# Substitutions in a minibinder against a pyridoxamine 5'-phosphate oxidase domain protein

Target sequence: MTSELERRLDRILVRGTLMHLATLRPDGSPSMCTLGYQATFSPDRLYFVSGPDLPHARDLRSDSRVAGCVVADGFEVVAFTAAARELPPGSPAPRPVRLSPGERLYRLDVTEWVLLERGPGADVVRRVVPARP

Starting binder, 92 residues: SGDDFYFSRRARERVARTARRKLRRLLREARREGQERLARLVERLLEKVDEAERSEEKDRKLGILAFGLQVMYGDPIEEQAGIAERMLEEVD

The two are predicted to dock like this:
């Protein structure tokens, strides 16, 4: 049951290529962006590459709390909450990546996943999955 | 705003590569099923991926194409042509 949900979660994250990330502006209002990502499991983490002066990266300097989602084919959706941080220069990504000049690597330490599935009769079923340490 | 997409160079390359792979699969399926209108729309979408990579708005255009493909790929074939038309309108 939980391991079935974890397997489904992992499949969506492996097949997905984009994540939609919400950050908090300095005034506390939400902002959204769409990013490429890498995922790791146990511990559950997401990584992305970005320029440090882009709006979402600036937001993270004032507030590390984020939420987001990954949408895979067939309307499989995994939502998440996490804490985000810029990693020190030279930090490795989980899969090899060469950073362009000025790019930084960011890590999201996921705290909770939510699977969103289409149920019978167009209902949406929401299943909470704790992040794996 | 139209600046809601941010990709590193490597992420853009992965997004474009994935989009082409999905579009080529859909093209083969559309041709196999005799869906000529859908096949033509998918061929135009393939051209748009190439154009997007050369554009000054490459992140936005690739993002629109990739997101639209996620929607289109999960839908019944009879609805896919309408989604493809919307994608072509939005990417321009």
């Amino acid at each position: 049951m939980t391991s079935e949900l974890e397997r489904r979660l992992d499949r969506i994250l492996v097949r997905g290529t984009l994540m939609h990330l919400a950050t908090l502006r300095p005034d506390g209002s939400p902002s959204m962006c769409t990013l490429g990502y890498q995922a790791t499991f146990s511990p559950d983490r997401l990584y992305f590459v970005s320029g440090p002066d882009l709006p979402h990266a600036r937001d993270l300097r004032s507030d590390s709390r984020v939420a987001g989602c990954v949408v895979a084919d067939g309307f499989e959706v995994v939502a998440f909450t996490a804490a985000a941080r810029e990693l020190p220069p030279g930090s490795p990504a989980p899969r090899p990546v060469r950073l362009s000049p000025g790019e930084r690597l960011y890590r999201l330490d996921v705290t909770e996943w939510v699977l969103l599935e289409r149920g019978p009769g167009a209902d949406v079923v929401r299943r909470v999955v704790p992040a794996r340490p | 705003s139209g600046d809601d997409f941010y990709f590193s160079r490597r992420a853009r390359e992965r997004v474009a590569r994935t989009a082409r792979r999905k579009l080529r699969r859909l093209l083969r399926e559309a041709r196999r099923e005799g869906q000529e209108r859908l096949a033509r729309l998918v061929e135009r979408l393939l051209e748009k991926v190439d154009e997007a990579e050369r554009s000054e708005e490459k992140d936005r255009k690739l993002g629109i194409l990739a997101f639209g493909l996620q929607v289109m790929y999960g839908d019944p074939i009879e609805e896919q042509a309408g989604i493809a038309e919307r994608m072509l309108e939005e990417v321009d």

The target was a pyridoxamine 5'-phosphate oxidase N-terminal domain-containing protein from Streptosporangiaceae. The binder's opening loop formed backbone hydrogen bonds with the target strand carrying Thr34. Its first helix reached target Thr17, Asp73 and Val97, and its third helix met target His20, Val71 and Asp73.

All structures and effects came from computational prediction, without any lab measurement. Each mutant was compared with the template, meaning the best design up to that point.

## Tyrosine 73 to lysine

Binder Tyr73, in the third helix, rested against target Asp73. The substitution was expected to weaken the complex, and the template was kept. The mutant could not be placed reliably on the target. Although lysine offered a complementary charge, the aromatic ring may have mattered more.

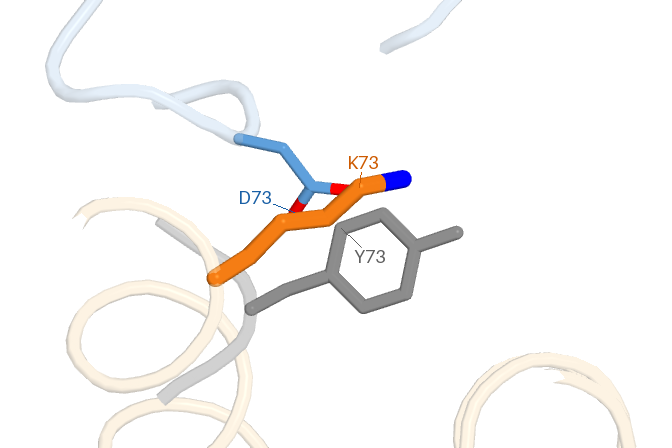
Tyrosine 73 to lysine beside target Asp73, with the old side chain gray, the new one orange and the target blue. Here and below, any dashes link polar atoms that lie close in one sampled model; some don't hold up in repeat predictions, and the text doesn't count them.

## Aspartate 75 to isoleucine

Binder Asp75, in a loop, only grazed target Phe75. Predicted affinity was similar to that of the template, which was retained. Ile75 made no lasting contact, which probably left its hydrophobic surface unused, although binder Ala66 now touched target Leu18.

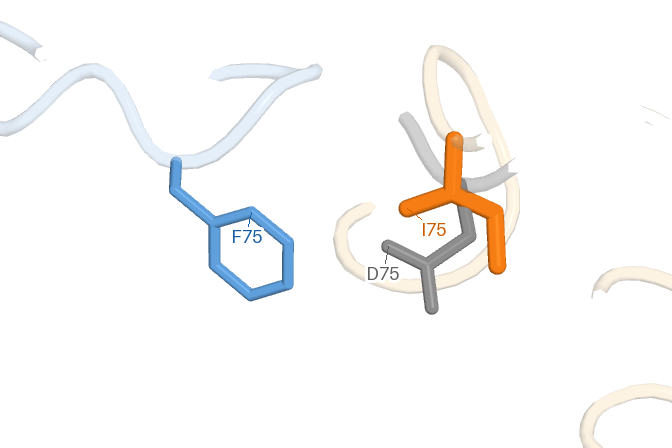
Aspartate 75 to isoleucine, with target Phe75.

## Arginine 10 to aspartate

Binder Arg10, in the first helix, lay against target Val97 and near the positive charge of target Arg98. Versus the template, the mutant was predicted to be a far stronger binder, and it became the new template.

Asp10 packed against target Arg98, formed a salt bridge with it and hydrogen-bonded to its backbone. The same arginine gained packing from binder Arg9 and a salt bridge from binder Glu13. Reversing the charge probably turned a repulsive spot into an anchor.

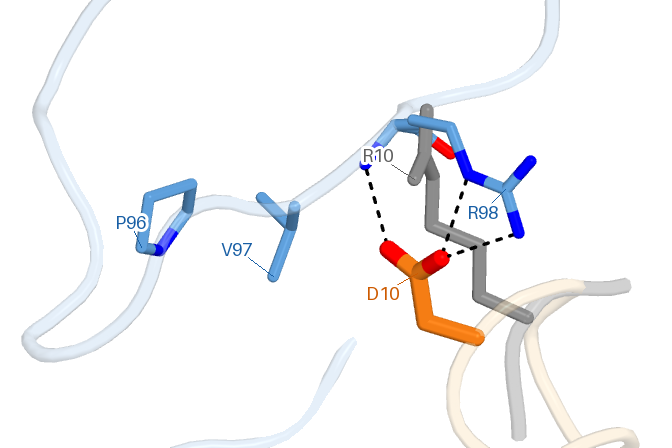
Arginine 10 to aspartate, with target Pro96, Val97 and Arg98.

## Valine 71 to leucine

Binder Val71, in the third helix, touched target Phe75. With leucine there, the modelled complex held about as well as before, so the template stood. Leu71 met the same ring, suggesting that either aliphatic side chain sufficed.

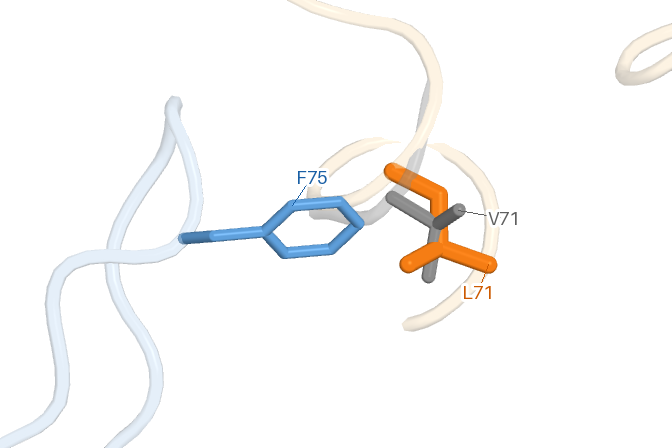
Valine 71 to leucine, with target Phe75.

## Aspartate 75 to leucine

In this template, binder Asp75 had no persistent contact with the target. Leucine was expected to leave the complex essentially unchanged and was not adopted. Like isoleucine, it found no stable partner, so this position probably lay outside the working interface.

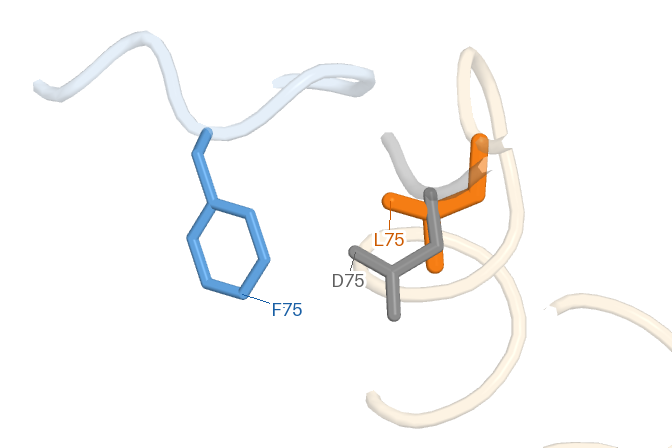
Aspartate 75 to leucine, with target Phe75.

## Phenylalanine 5 to glutamine

Binder Phe5 rested on target Thr34, between the two loop residues that hydrogen-bonded to that threonine's backbone. Predicted affinity was far lower, and the template was kept. No dependable binding arrangement emerged. A flexible, polar amide may have been unable to replace the nonpolar packing beside the paired backbones.

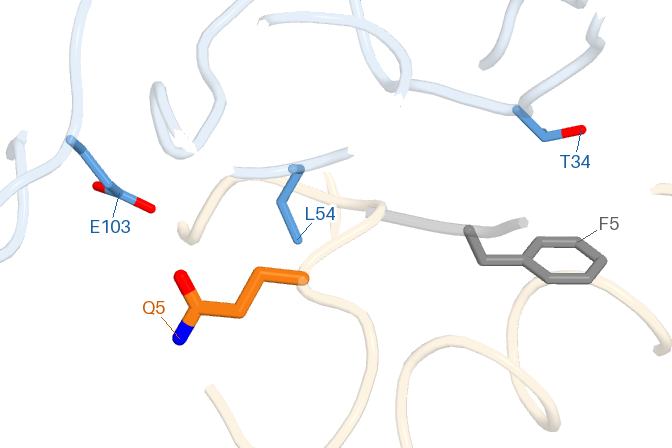
Phenylalanine 5 to glutamine, laid onto the template's pose, with target Thr34, Leu54 and Glu103.

## Glutamate 33 to arginine

Binder Glu33, in the first helix, had no regular partner on the target. Against the template, the mutant was predicted to bind about equally well, and it was not carried forward. Arg33 also lacked a partner, which probably explained why this charge reversal mattered little.

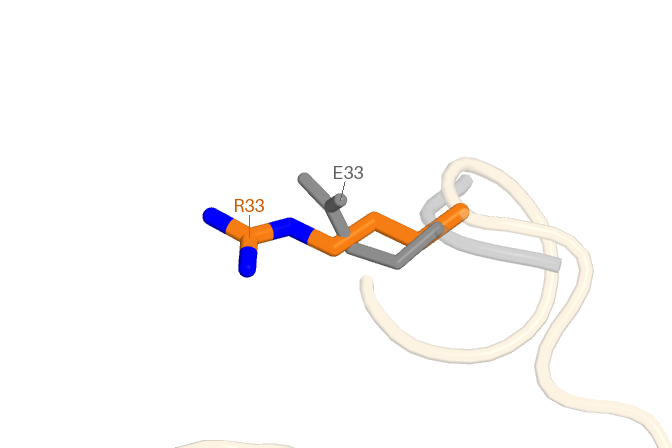
Glutamate 33 to arginine, with no target residue near enough to draw.

## Tyrosine 6 to threonine

Binder Tyr6, in the opening loop, paired its backbone with target Thr34. It also packed against target Val49, Ser50, Leu54 and Glu103, and hydrogen-bonded to the last. Owing to the substitution, the modelled complex weakened greatly, and Tyr6 stayed.

Thr6 kept the backbone bond but packed only against target Leu54 and His56. Binder Asp3, Phe7 and Arg9 lost their packing with target Pro55, Thr34 and Arg98, respectively, while binder Asp10 gained target Val97. Threonine was probably too short to span the surface that tyrosine had covered.

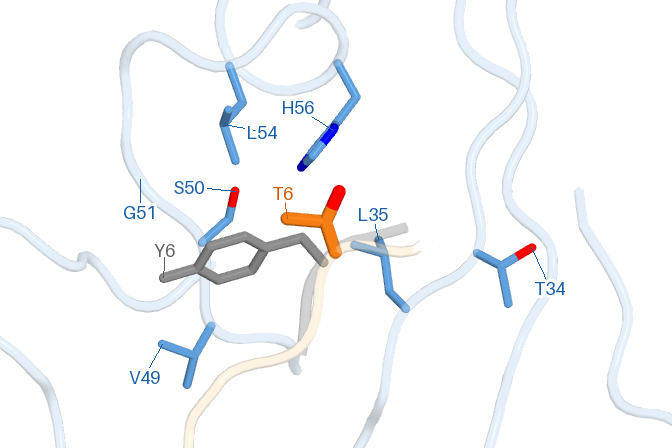
Tyrosine 6 to threonine, with target residues including Thr34, Val49, Ser50, Leu54 and His56.

## Aspartate 10 to tyrosine

Binder Asp10 held target Arg98 through a salt bridge, packing and a hydrogen bond to its backbone. Tyrosine was expected to weaken the complex severely and was set aside.

Tyr10 lay against target Gln38 and Val97 instead. Among other shifts, binder Tyr6 lost its packing with target Val49 and Glu103, and binder Arg14 approached the like-charged target Arg95. The neutral ring apparently could not replace the charge pairing.

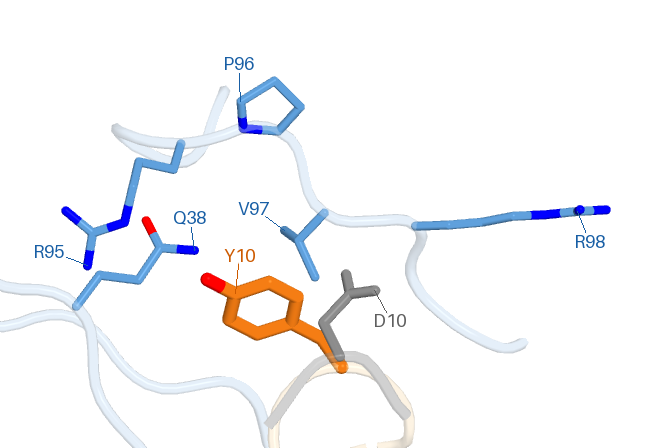
Aspartate 10 to tyrosine, with target Gln38 and Arg95 through Arg98.

## Phenylalanine 5 to tyrosine

The ring of binder Phe5 lay on target Thr34. Computed affinity was lower for the mutant, so the template remained. Tyr5 still touched that threonine, and binder Asp10 and Gln70 gained some packing. However, binder Tyr6 stopped packing against target Glu103, and binder Arg14 lost a hydrogen bond to the backbone of target Val14. The added polar hydroxyl may have disturbed how the loop sat.

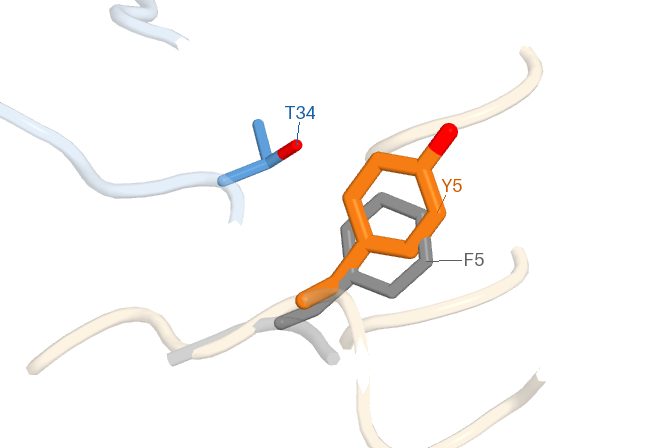
Phenylalanine 5 to tyrosine, with target Thr34.

## Aspartate 10 to methionine

Binder Asp10 was paired with target Arg98. Relative to the template, the mutant was predicted to be a much weaker binder, and aspartate was retained.

Met10 settled against target Pro96 and Val97, and binder Val15 reached target Leu18. Binder Arg9 lost its packing with target Arg98, and binder Arg14 again neared target Arg95. As with tyrosine, nonpolar contact seemed a poor exchange for the salt bridge and hydrogen bond.

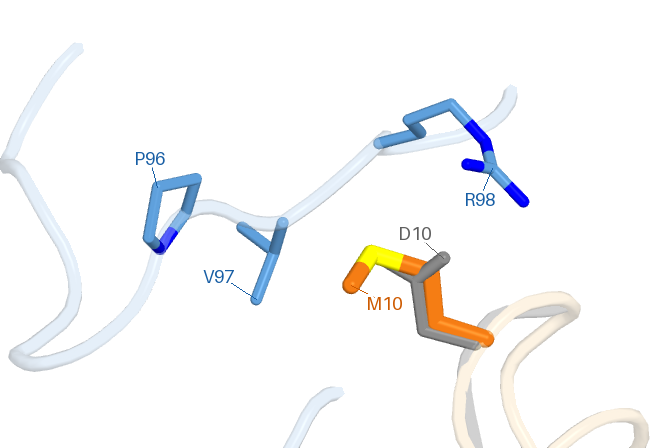
Aspartate 10 to methionine, with target Pro96, Val97 and Arg98.

## Valine 15 to isoleucine

Binder Val15, in the first helix, just brushed target Thr17. Owing to the substitution, the predicted complex strengthened, and this mutant became the template. Ile15 and binder Ala66 both packed against target Leu18. The extra carbon probably improved hydrophobic coverage of that loop residue, enough to outweigh binder Arg14 moving near target Arg95.

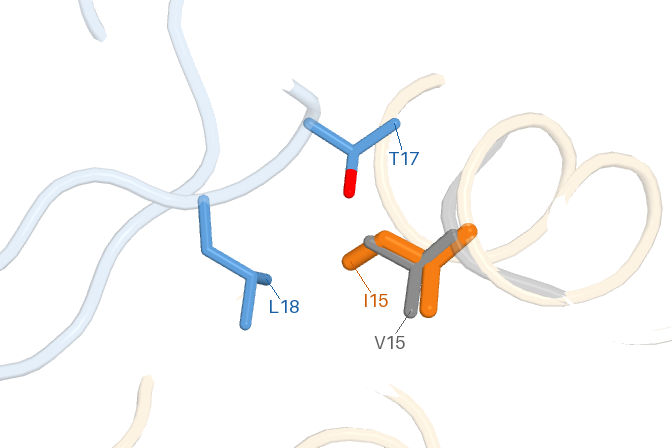
Valine 15 to isoleucine, with target Thr17 and Leu18.

## Aspartate 4 to valine

Binder Asp4, in the opening loop, shared a backbone hydrogen bond with target Thr34. Valine was expected to leave the complex about as strong and was not taken forward. Val4 kept the bond and added contact with target Cys33, suggesting that this position contributed mainly through its backbone.

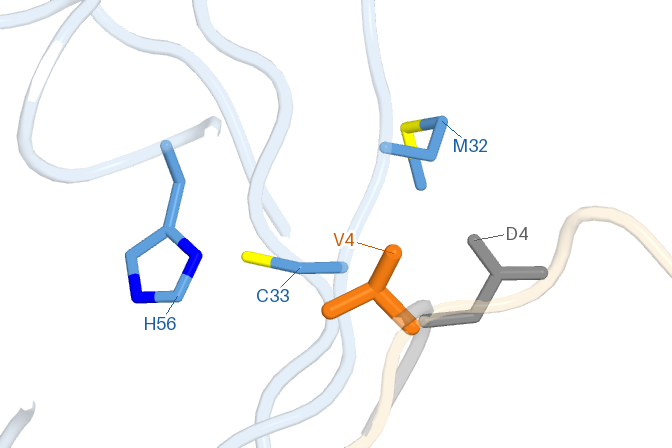
Aspartate 4 to valine, with target Met32, Cys33 and His56.

## Phenylalanine 67 to methionine

Binder Phe67, in the third helix, sat against target His20. Predicted affinity was higher, and the mutant became the template. Met67 kept that contact and also reached target Leu18, while binder Asp10 lost its packing with target Arg98 but kept its polar bonds. The flexible methionine probably fitted across this patch better than a rigid ring.

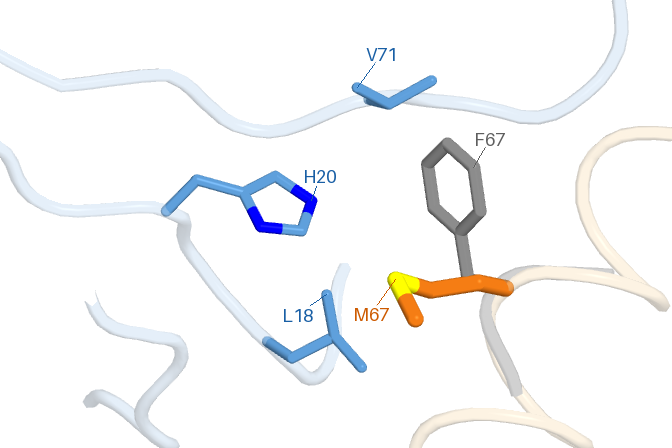
Phenylalanine 67 to methionine, with target Leu18, His20 and Val71.

## Leucine 69 to lysine

Binder Leu69, in the third helix, made only marginal contact with target Asp73. Versus the template, the mutant was predicted to bind far more weakly, and it was dropped.

Lys69 found no consistent partner, and binder Gln70 lost its packing with target Val71. Binder Arg14 and Ile15 gained contacts with target Tyr37 and Thr17, respectively. These shifts did not readily explain so large an effect, though leucine may have supported the binder's own fold.

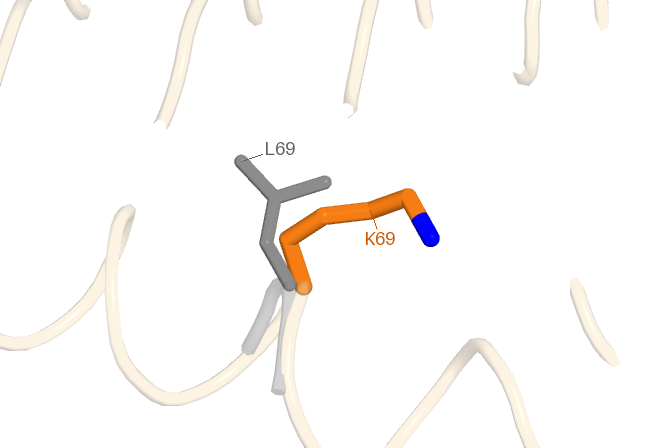
Leucine 69 to lysine, with no target residue near enough to draw.

## Phenylalanine 5 to leucine

Binder Phe5 still rested on target Thr34. After the substitution, the modelled complex remained about as strong, and the template was unchanged. Leu5 made the same contact. Taken with glutamine and tyrosine, this suggested that nonpolar character mattered more here than aromaticity.

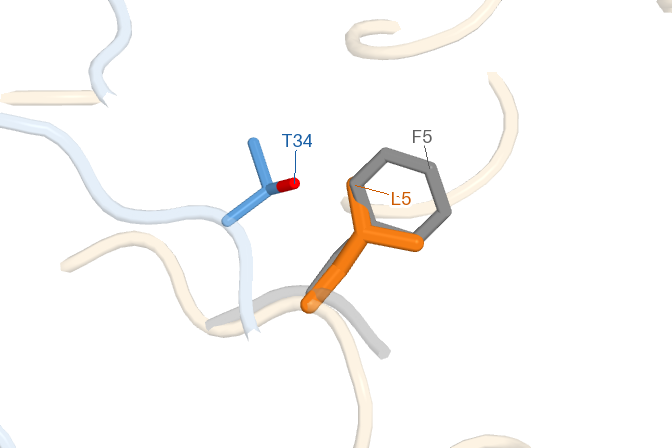
Phenylalanine 5 to leucine, with target Thr34.

## The final design

The best design carried arginine 10 to aspartate, valine 15 to isoleucine and phenylalanine 67 to methionine. It ranked far above the start, with a confidently predicted interface.

Final sequence: SGDDFYFSRDARERIARTARRKLRRLLREARREGQERLARLVERLLEKVDEAERSEEKDRKLGILAMGLQVMYGDPIEEQAGIAERMLEEVD

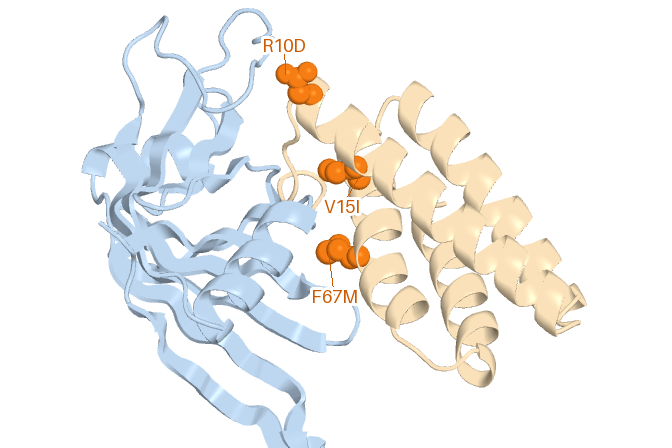
The final complex, with the target pale blue, the binder pale orange and side chains that differ from the start as orange spheres.

## What this target wants from a binder

The predictions favored a binder loop that paired with target Thr34 through the backbones of positions 4 and 6. Position 4 accepted aspartate or valine. Position 5 preferred nonpolar phenylalanine or leucine, and position 6 favored tyrosine, long enough to reach target Val49 and Glu103.

On the binder's helices, they favored aspartate at position 10, joined by Glu13, opposite target Arg98. They also favored hydrophobic side chains around target Leu18 and His20, namely isoleucine at binder position 15 and methionine at 67. Binder Leu69 and Tyr73 were best retained, while the substitutions at 33, 71 and 75 made little difference.

The binder residues to avoid, by these predictions, were a positive or bulky neutral side chain at 10, a polar group at 5, a short side chain such as threonine at 6, and lysine at 69 or 73.